The target is a GntR C-terminal domain-containing protein from Burkholderiales.

Target sequence: MHIEIDTFRQSIRHGDAAWRTRLQQAFDELAAVEQPVCAEHRLRWEHLNARFHEALIAAHASPWTLKVLRLLTRHGERYRRYAIGLVDSGRDVHAEHREIFELAMAGLEARAALALEAHIRATPDLLLRAQRDGMKVLPG

Starting nanobody, numbered sequentially along the chain: DVQLQASGGGSVQAGGSLRLSCVASQNIDLDRVAGWYRQVPGSQRERVALIYKDYADYAGSVEGRFTISRDNAKNSIYLQMNNLKPEDSAVYYCRAFHRESYWGQGTQVTVSS

Structure prediction before any mutation:
Amino acid sequence: MHIEIDTFRQSIRHGDAAWRTRLQQAFDELAAVEQPVCAEHRLRWEHLNARFHEALIAAHASPWTLKVLRLLTRHGERYRRYAIGLVDSGRDVHAEHREIFELAMAGLEARAALALEAHIRATPDLLLRAQRDGMKVLPG
Amino acid sequence: DVQLQASGGGSVQAGGSLRLSCVASQNIDLDRVAGWYRQVPGSQRERVALIYKDYADYAGSVEGRFTISRDNAKNSIYLQMNNLKPEDSAVYYCRAFHRESYWGQGTQVTVSS
């Protein structure tokens, strides 16, 4: 988590017009399939969500940093897949992505970092609740 | 279909003050990111001040001299510019970021020594 947040802050601080263009494209593609997220688009959503998170950090990520963050992102993707199945969570995932995106594009580094951190932390909490609820249902 | 109208520019002596206004034509959420940028001919636009909810951020060159504020009831943002310097001369643009960026047409500020 700290590596991803720190890399994100550095990308906002040092990102150029090309980075902003690629981030805009990644956001637009993701937005098109998460209002709302549906079963027909779930696999496409997972791909575009991963690409959006990579785009957020792309201005500062070294090849080594990208390898570490891809490993961490794979774990996050697993949790996010579970969290999408928890529609009753009350989360508006698109609104969370939109806030992160708009703060990043505006260069509001500290606020963008807080929004990303909250987003990442919320995903594991939803998956833990889903695991507990699912275990209760199985035993008869 | 959102339009931003910037006003309040003009000519002033160094040390003087100006207040810029930016009014949105309709239905934008000014609680999201909005702010002011400036551009000198031949340069890229540079960020001057941004506001997000109750948080404001300033370029170092204007911190302590400029204040950004927002009036949601009037659908407006403002930039109070005090202790103006000749290097503050530029066209000032307001920006509202609401899924995509909306820019005002610009207002000229000229500070003479």
């Amino acid at each position: 988590m700290h590596i991803e947040i720190d890399t994100f802050r550095q990308s906002i601080r040092h990102g150029d017009a090309a980075w902003r263009t690629r981030l805009q494209q990644a956001f637009d593609e993701l937005a098109a399939v998460e209002q709302p997220v549906c079963a027909e688009h779930r696999l496409r959503w997972e791909h575009l969500n991963a690409r959006f998170h990579e785009a957020l950090i792309a201005a500062h990520a070294s090849p080594w940093t990208l390898k570490v963050l891809r490993l961490l992102t794979r774990h996050g993707e697993r949790y996010r897949r579970y969290a999408i199945g928890l529609v009753d969570s009350g989360r508006d995932v698109h609104a969370e992505h939109r806030e992160i995106f708009e703060l990043a594009m505006a260069g509001l580094e500290a606020r963008a970092a807080l929004a990303l951190e909250a987003h990442i932390r919320a995903t594991p909490d939803l998956l833990l609740r889903a695991q507990r609820d699912g275990m209760k249902v199985l035993p008869g | 279909d959102v339009q931003l109208q910037a006003s309040g520019g003009g000519s002033v002596q160094a040390g003087g003050s100006l207040r810029l206004s930016c009014v949105a034509s309709q239905n934008i959420d000014l609680d999201r990111v909005a702010g002011w940028y400036r551009q000198v001919p031949g340069s890229q636009r540079e960020r001057v001040a941004l506001i997000y909810k109750d948080y404001a951020d300033y370029a170092g060159s204007v911190e302590g001299r400029f204040t950004i504020s927002r009036d949601n009831a009037k659908n407006s943002i403002y930039l109070q510019m005090n202790n103006l310097k000749p290097e503050d001369s530029a066209v000032y643009y307001c920006r509202a970021f609401h899924r995509e960026s909306y820019w005002g047409q610009g207002t000229q500020v000229t500070v003479s020594s």

All structures and outcomes here are computational predictions, and none has been checked by experiment.

## Mutant 1: Leu50→Met and Tyr52→Ser

Leu50→Met and Tyr52→Ser, both in the nanobody's CDR2, are expected to reduce affinity sharply relative to the starting design, our first template. In the template, Leu50 rests against target Ala106 and Leu108, while Tyr52 lies on target Leu103 and hydrogen bonds to Glu99.

The mutant cannot be placed reliably on the target, so there are no new contacts to read. Serine is probably too short to cover Leu103 and reach Glu99, and methionine trades a compact, branched side chain for a flexible one. Either could contribute, and neither is kept.

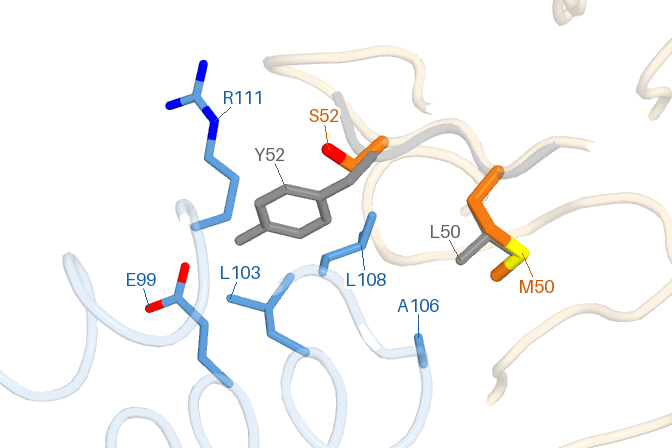
Tyr52→Ser and Leu50→Met laid onto the template's pose, with old side chains in gray, new ones in orange, and target Glu99, Leu103, Ala106, Leu108 and Arg111 in blue. The close-ups each come from a single predicted structure, whose polar contacts are dashed; the description keeps to bonds found in a majority of the models.

## Mutant 2: Arg32→Ser and Tyr55→Asp

Combining Arg32→Ser in CDR1 with Tyr55→Asp in CDR2 gives a much poorer predicted binder. The template's Arg32 forms a salt bridge with target Glu102 and lies against target Arg98, despite their shared positive charge. Its Tyr55 leans on target Leu108 and Arg111.

No dependable binding mode emerges for the mutant. Serine cannot replace the salt bridge, and aspartate puts a small, charged group where an aromatic ring covered a leucine. Both are plausible costs, and the template stands.

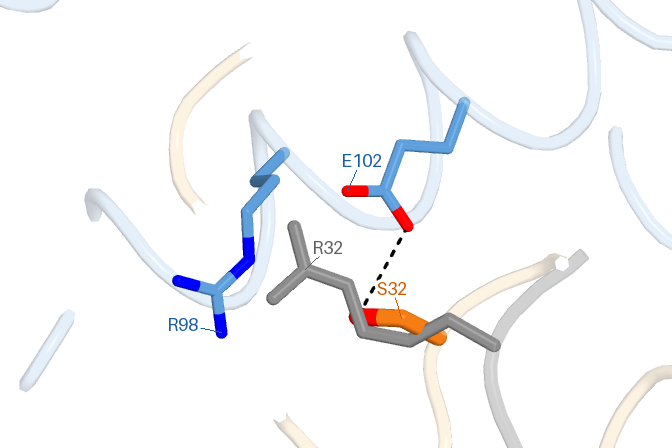
Arg32→Ser beside target Arg98 and Glu102.

## Mutant 3: Val33→Tyr and Leu50→Met

Val33→Tyr in CDR1 and Leu50→Met in CDR2 are predicted to destabilize the complex severely. The nanobody's Val33 and Leu50 share a hydrophobic patch formed by target Ala106 and Leu108, and with both replaced, the model finds no convincing orientation.

A tyrosine may simply be too large for the space that valine fills. However, Met50 is also present in mutant 1, so it remains a suspect. The starting design is still the template.

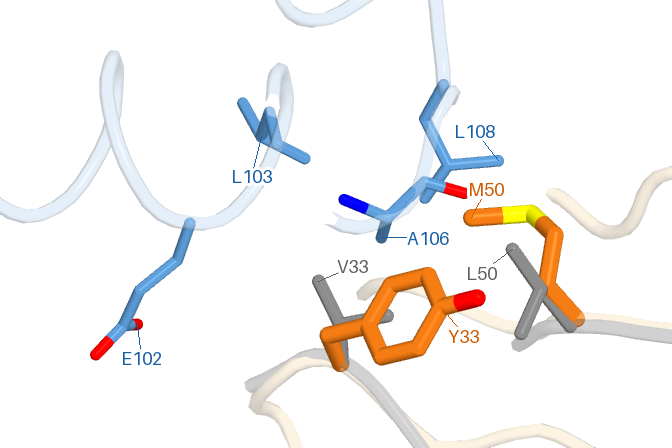
Val33→Tyr and Leu50→Met superimposed on the template's pose, near target Glu102, Leu103, Ala106 and Leu108.

## Mutant 4: Tyr52→His and Glu100→Gly

Tyr52→His in CDR2, together with Glu100→Gly in CDR3, is expected to enhance affinity. His52 preserves the contact with target Leu103 and the hydrogen bond to Glu99, and adds a hydrogen bond to target Arg111. An imidazole can donate at one nitrogen and accept at the other, which would suit a site between an acid and a base.

The nanobody's Glu100 has no persistent contact, and the glycine replacing it only grazes target Gln24 and Phe101. Removing a negative charge near a glutamate-rich helix may still help, so histidine cannot take sole credit. Nanobody Val33 also gains a contact with target Glu102. Both edits enter the template.

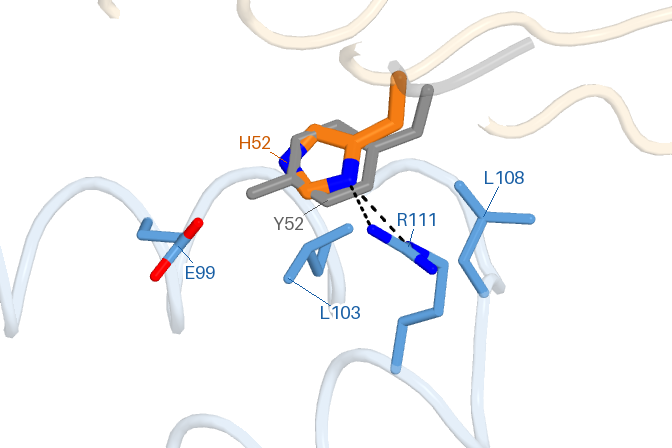
Tyr52→His among target Glu99, Leu103, Leu108 and Arg111.

## Mutant 5: His52→Asn and Phe97→Leu

The pairing of His52→Asn in CDR2 and Phe97→Leu in CDR3 is predicted to be strongly deleterious. In the template, His52 links target Glu99 and Arg111 above Leu103, and Phe97 spreads over target Glu102, Met105 and Ala106 at the end of the helix.

The mutant's placement is too uncertain to interpret. Asparagine can also donate and accept hydrogen bonds, but it is shorter than histidine, and leucine lacks phenylalanine's flat face. Losing both rings probably costs reach and packing surface, and the edits are dropped.

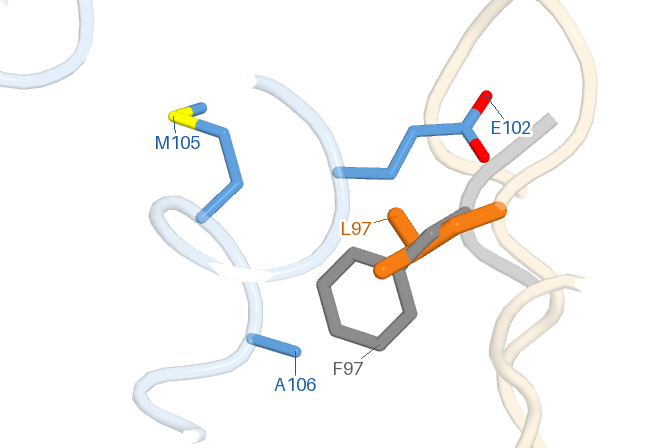
Phe97→Leu laid onto the template's pose, with target Glu102, Met105 and Ala106.

## Mutant 6: Asp31→Ser and Ala56→Leu

With Asp31→Ser in CDR1 and Ala56→Leu in CDR2, the nanobody is a better predicted binder. Neither position makes a lasting contact with the target, before or after. The one gain is in CDR3, where the nanobody's Arg99 now lies against the target's Arg98.

The contacts do not really explain this result, though a shift in loop conformation or the loss of another negative charge could play a part. Both edits are carried forward.

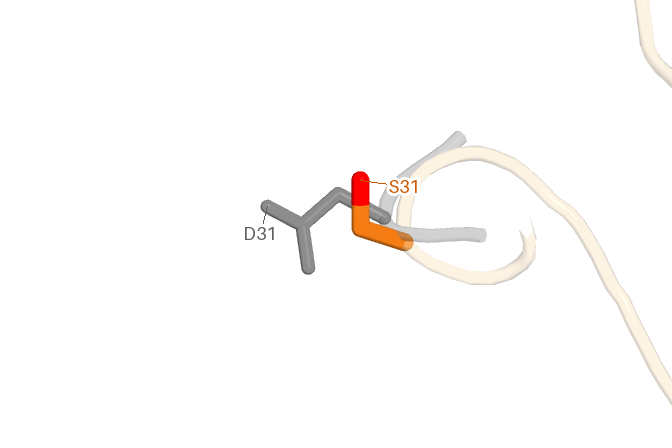
Asp31→Ser, with no target residue close enough to be drawn.

## Mutant 7: Leu50→Met and Phe97→Leu

Leu50→Met and Phe97→Leu together are expected to reduce affinity. Met50 still touches target Leu108 but loses Ala106, whereas Leu97 meets the same target residues as the phenylalanine: Glu102, Met105 and Ala106. Elsewhere, nanobody Arg95 gains a hydrogen bond to the backbone of target Met105, and nanobody Arg99 comes away from target Arg98.

Both replacements are hydrophobic, so a poorer fit in shape is the likely problem. This mutant does retain a defined binding mode, which hints that the partner edits mattered in mutants 1, 3 and 5, although those use earlier templates. Neither edit is adopted.

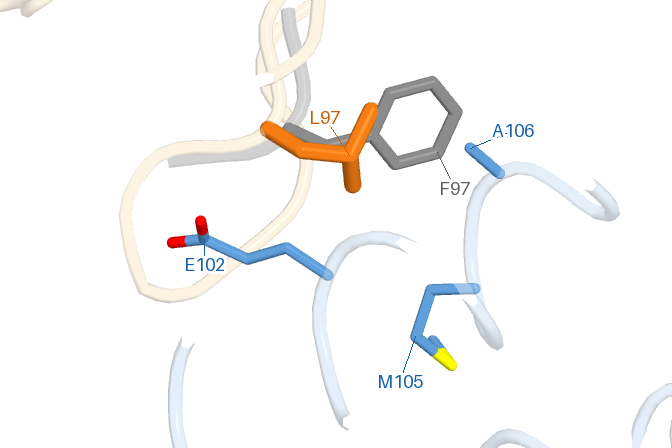
Phe97→Leu against target Glu102, Met105 and Ala106.

## Mutant 8: Asp29→Thr and Arg99→Gly

Asp29→Thr in CDR1 and Arg99→Gly in CDR3 are predicted to stabilize the complex. The template's Arg99 rests on target Phe27 and Arg98 and makes backbone hydrogen bonds to target Gln24 and Glu102. Glycine gives up the side-chain packing but keeps those bonds.

The main chain therefore seems to be what matters here. Glycine may let the loop settle more easily, and it removes a positive charge beside target Arg98. Nanobody position 29 stays out of regular contact, but it sheds an acidic side chain and may share the credit. This mutant becomes the template.

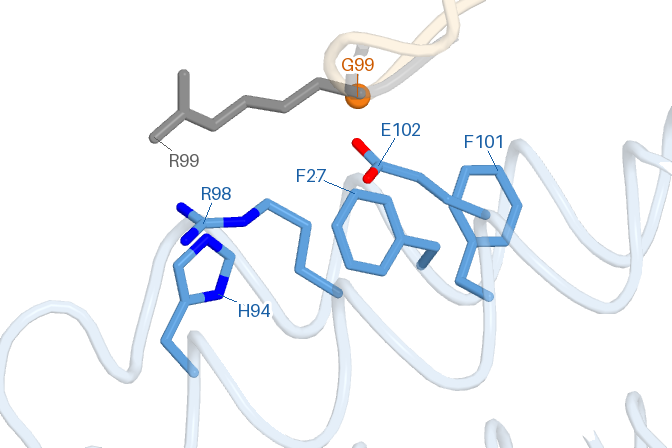
Arg99→Gly near target Phe27, His94, Arg98, Phe101 and Glu102.

## Mutant 9: Val33→Tyr and His98→Ala

Introducing Val33→Tyr in CDR1 and His98→Ala in CDR3 is expected to reduce affinity greatly. In this template, Val33 sits against target Glu102 and Leu103, while His98 only brushes Glu102. The mutant has no trustworthy docked arrangement.

Tyr33 has now accompanied such a loss with two different partners, which suggests that a large ring does not fit against the target helix, although the edit is not tested alone. The template is retained.

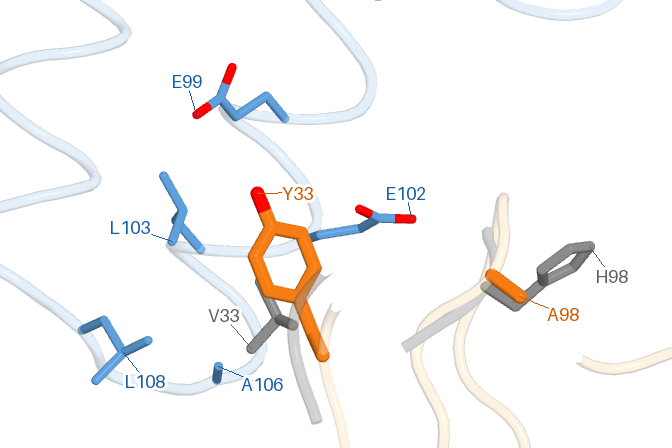
Val33→Tyr and His98→Ala with target Glu99, Glu102, Leu103, Ala106 and Leu108.

## Mutant 10: Phe97→Tyr and His98→Val

The neighboring CDR3 edits Phe97→Tyr and His98→Val yield a poorer predicted binder. Tyr97 covers target Glu102, Met105 and Ala106 as phenylalanine does, and Val98 has the same glancing contact with Glu102 as histidine.

The contacts offer no explanation. The added hydroxyl may be awkward on a largely nonpolar patch, or the β-branched valine may alter the loop's preferred shape. The template keeps Phe97 and His98.

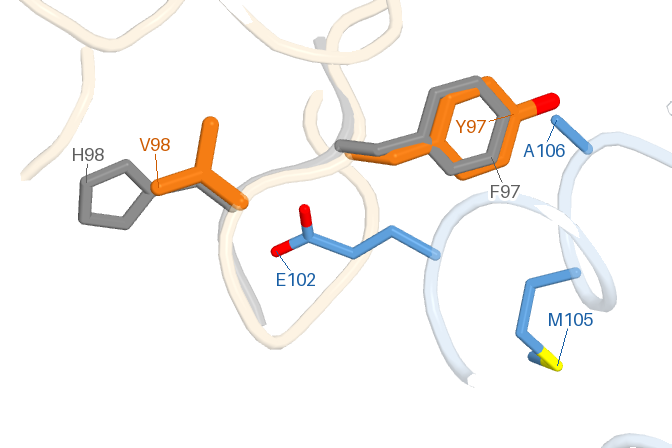
Phe97→Tyr and His98→Val beside target Glu102, Met105 and Ala106.

## Mutant 11: Leu56→Thr and Asp57→Glu

In CDR2, Leu56→Thr and Asp57→Glu are predicted to be neutral. Position 56 has no consistent partner on the target with either side chain, and Glu57 lies against target Leu108 just as aspartate does.

There appears to be room for the extra methylene at 57, and no particular need for leucine at 56. With no clear gain, the template is unchanged.

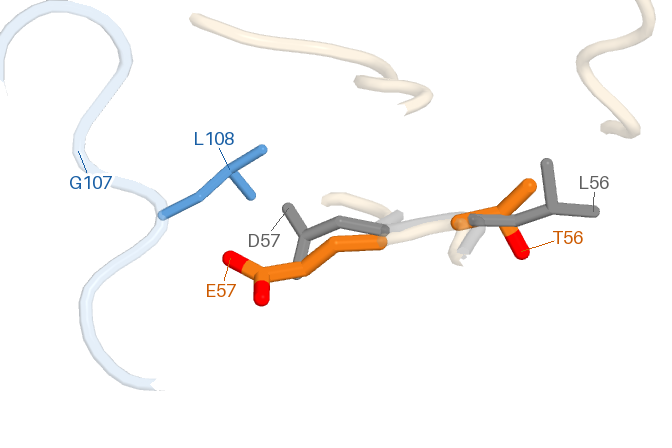
Asp57→Glu and Leu56→Thr with target Gly107 and Leu108.

## Mutant 12: His52→Glu and His98→Ala

His52→Glu in CDR2, with His98→Ala in CDR3, is predicted to destabilize the complex substantially. Glu52 stays on target Leu103 and forms a salt bridge with Arg111, but it places a negative charge next to target Glu99, formerly a hydrogen-bond partner. The nanobody's framework Arg47 also loses its hydrogen bond to the backbone of target Ala106.

Ala98 skims target Glu102 much as histidine does, so repulsion at position 52 is the likelier cause, though alanine may contribute. A side chain between opposite charges seemingly has to accommodate both. Neither edit is kept.

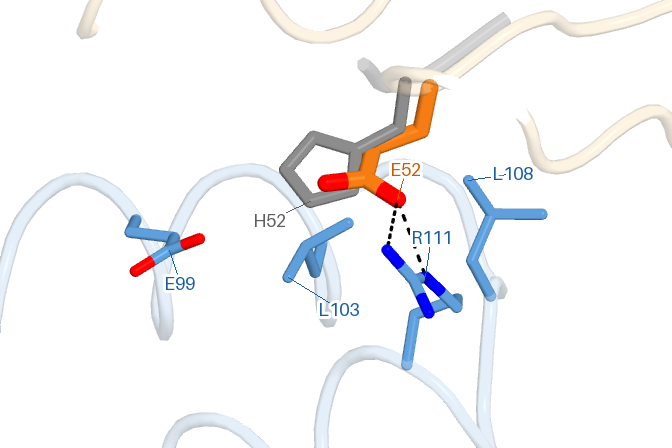
His52→Glu among target Glu99, Leu103, Leu108 and Arg111.

## Mutant 13: Asp54→Arg and Asp57→Glu

Asp54→Arg and Asp57→Glu, both in CDR2, are expected to leave affinity about the same. The template's Asp54 makes only marginal contact with target Arg111, and Arg54 finds no regular partner. Glu57 again preserves the contact with target Leu108.

Tolerance of a charge reversal suggests that position 54 contributes little to the interface. The template stays as it is.

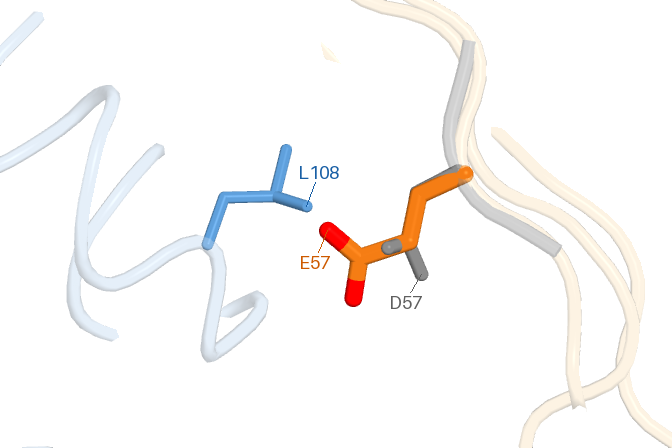
Asp57→Glu next to target Leu108.

## Mutant 14: Phe97→Arg and His98→Glu

Making Phe97→Arg and His98→Glu in CDR3 is predicted to be highly deleterious. The template's Phe97 covers target Glu102, Met105 and Ala106, with His98 at the fringe of Glu102, but the mutant settles into no credible position.

Arginine could in principle pair with Glu102, yet it would also bring a charge onto the methionine and alanine. Meanwhile, the new glutamate could be repelled by Glu102. These effects cannot be separated, and both edits are discarded.

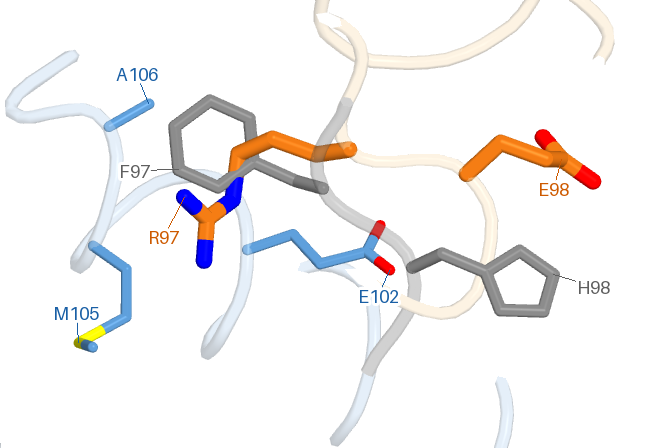
Phe97→Arg and His98→Glu with target Glu102, Met105 and Ala106.

## Mutant 15: Arg32→Glu and Gly100→Ser

The mutant carrying Arg32→Glu in CDR1 and Gly100→Ser in CDR3 is a poorer predicted binder. The reversal removes a like-charge pairing with target Arg98, but Glu32 forms no salt bridge to that arginine and loses the packing against it. The former salt bridge to target Glu102 becomes a close approach of two acids.

Ser100 grazes target Gln24 just as glycine does, so the loss probably comes mainly from position 32. The edits are not carried forward.

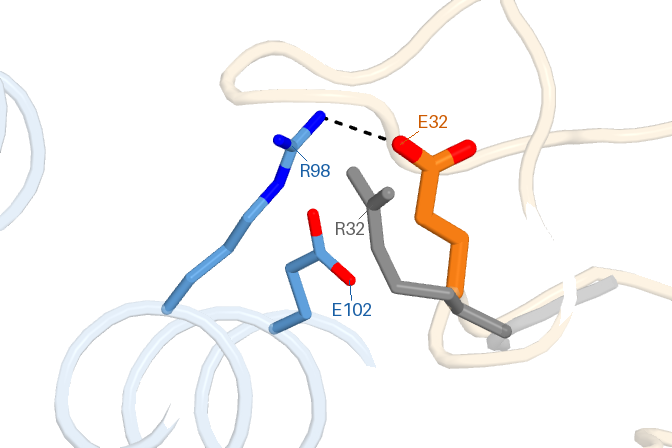
Arg32→Glu beside target Arg98 and Glu102.

## The final design

The best design is mutant 8, which carries Asp29→Thr, Asp31→Ser, Tyr52→His, Ala56→Leu, Arg99→Gly and Glu100→Gly. It is a far better predicted binder than the starting nanobody, although confidence in its modelled interface is moderate.

Final sequence: DVQLQASGGGSVQAGGSLRLSCVASQNITLSRVAGWYRQVPGSQRERVALIHKDYLDYAGSVEGRFTISRDNAKNSIYLQMNNLKPEDSAVYYCRAFHGGSYWGQGTQVTVSS

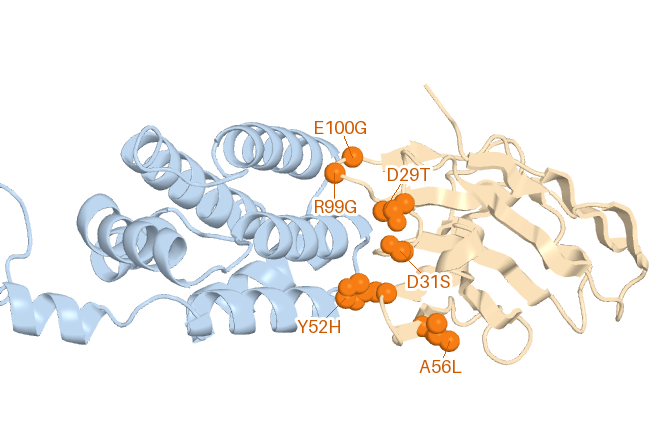
The whole final complex, with the target in pale blue, the nanobody in pale orange and the side chains that differ from the start as orange spheres.

## What this target wants from a binder

The predictions favor a binder that complements the acidic helix bearing target Glu99 and Glu102. On the nanobody, that means arginine at 32 to pair with Glu102, and histidine at 52 to hydrogen bond to both Glu99 and target Arg111. Nanobody Lys53 adds a salt bridge to Glu99, and Arg47 holds the backbone of target Ala106 and Gly107, though neither position is varied here.

For packing, they favor closely fitting side chains: a small valine at 33 against target Glu102 and Leu103, leucine at 50 on Ala106 and Leu108, and phenylalanine at 97 across Glu102, Met105 and Ala106. The nanobody's Tyr55, lying on target Arg111, also seems worth keeping. Glycine suits CDR3 positions 99 and 100, with the backbone at 99 supplying hydrogen bonds, while positions 54, 56 and 57 tolerate the changes tried.

The predictions disfavor bulk at 33, methionine at 50, short or acidic side chains at 32 and 52, and the tested replacements for Phe97. Every improvement also removes an acidic residue that has no lasting target contact, so a less negative binder may help, although removing Asp54 brings no gain. Because all edits come in pairs, these preferences remain inferences about the individual positions.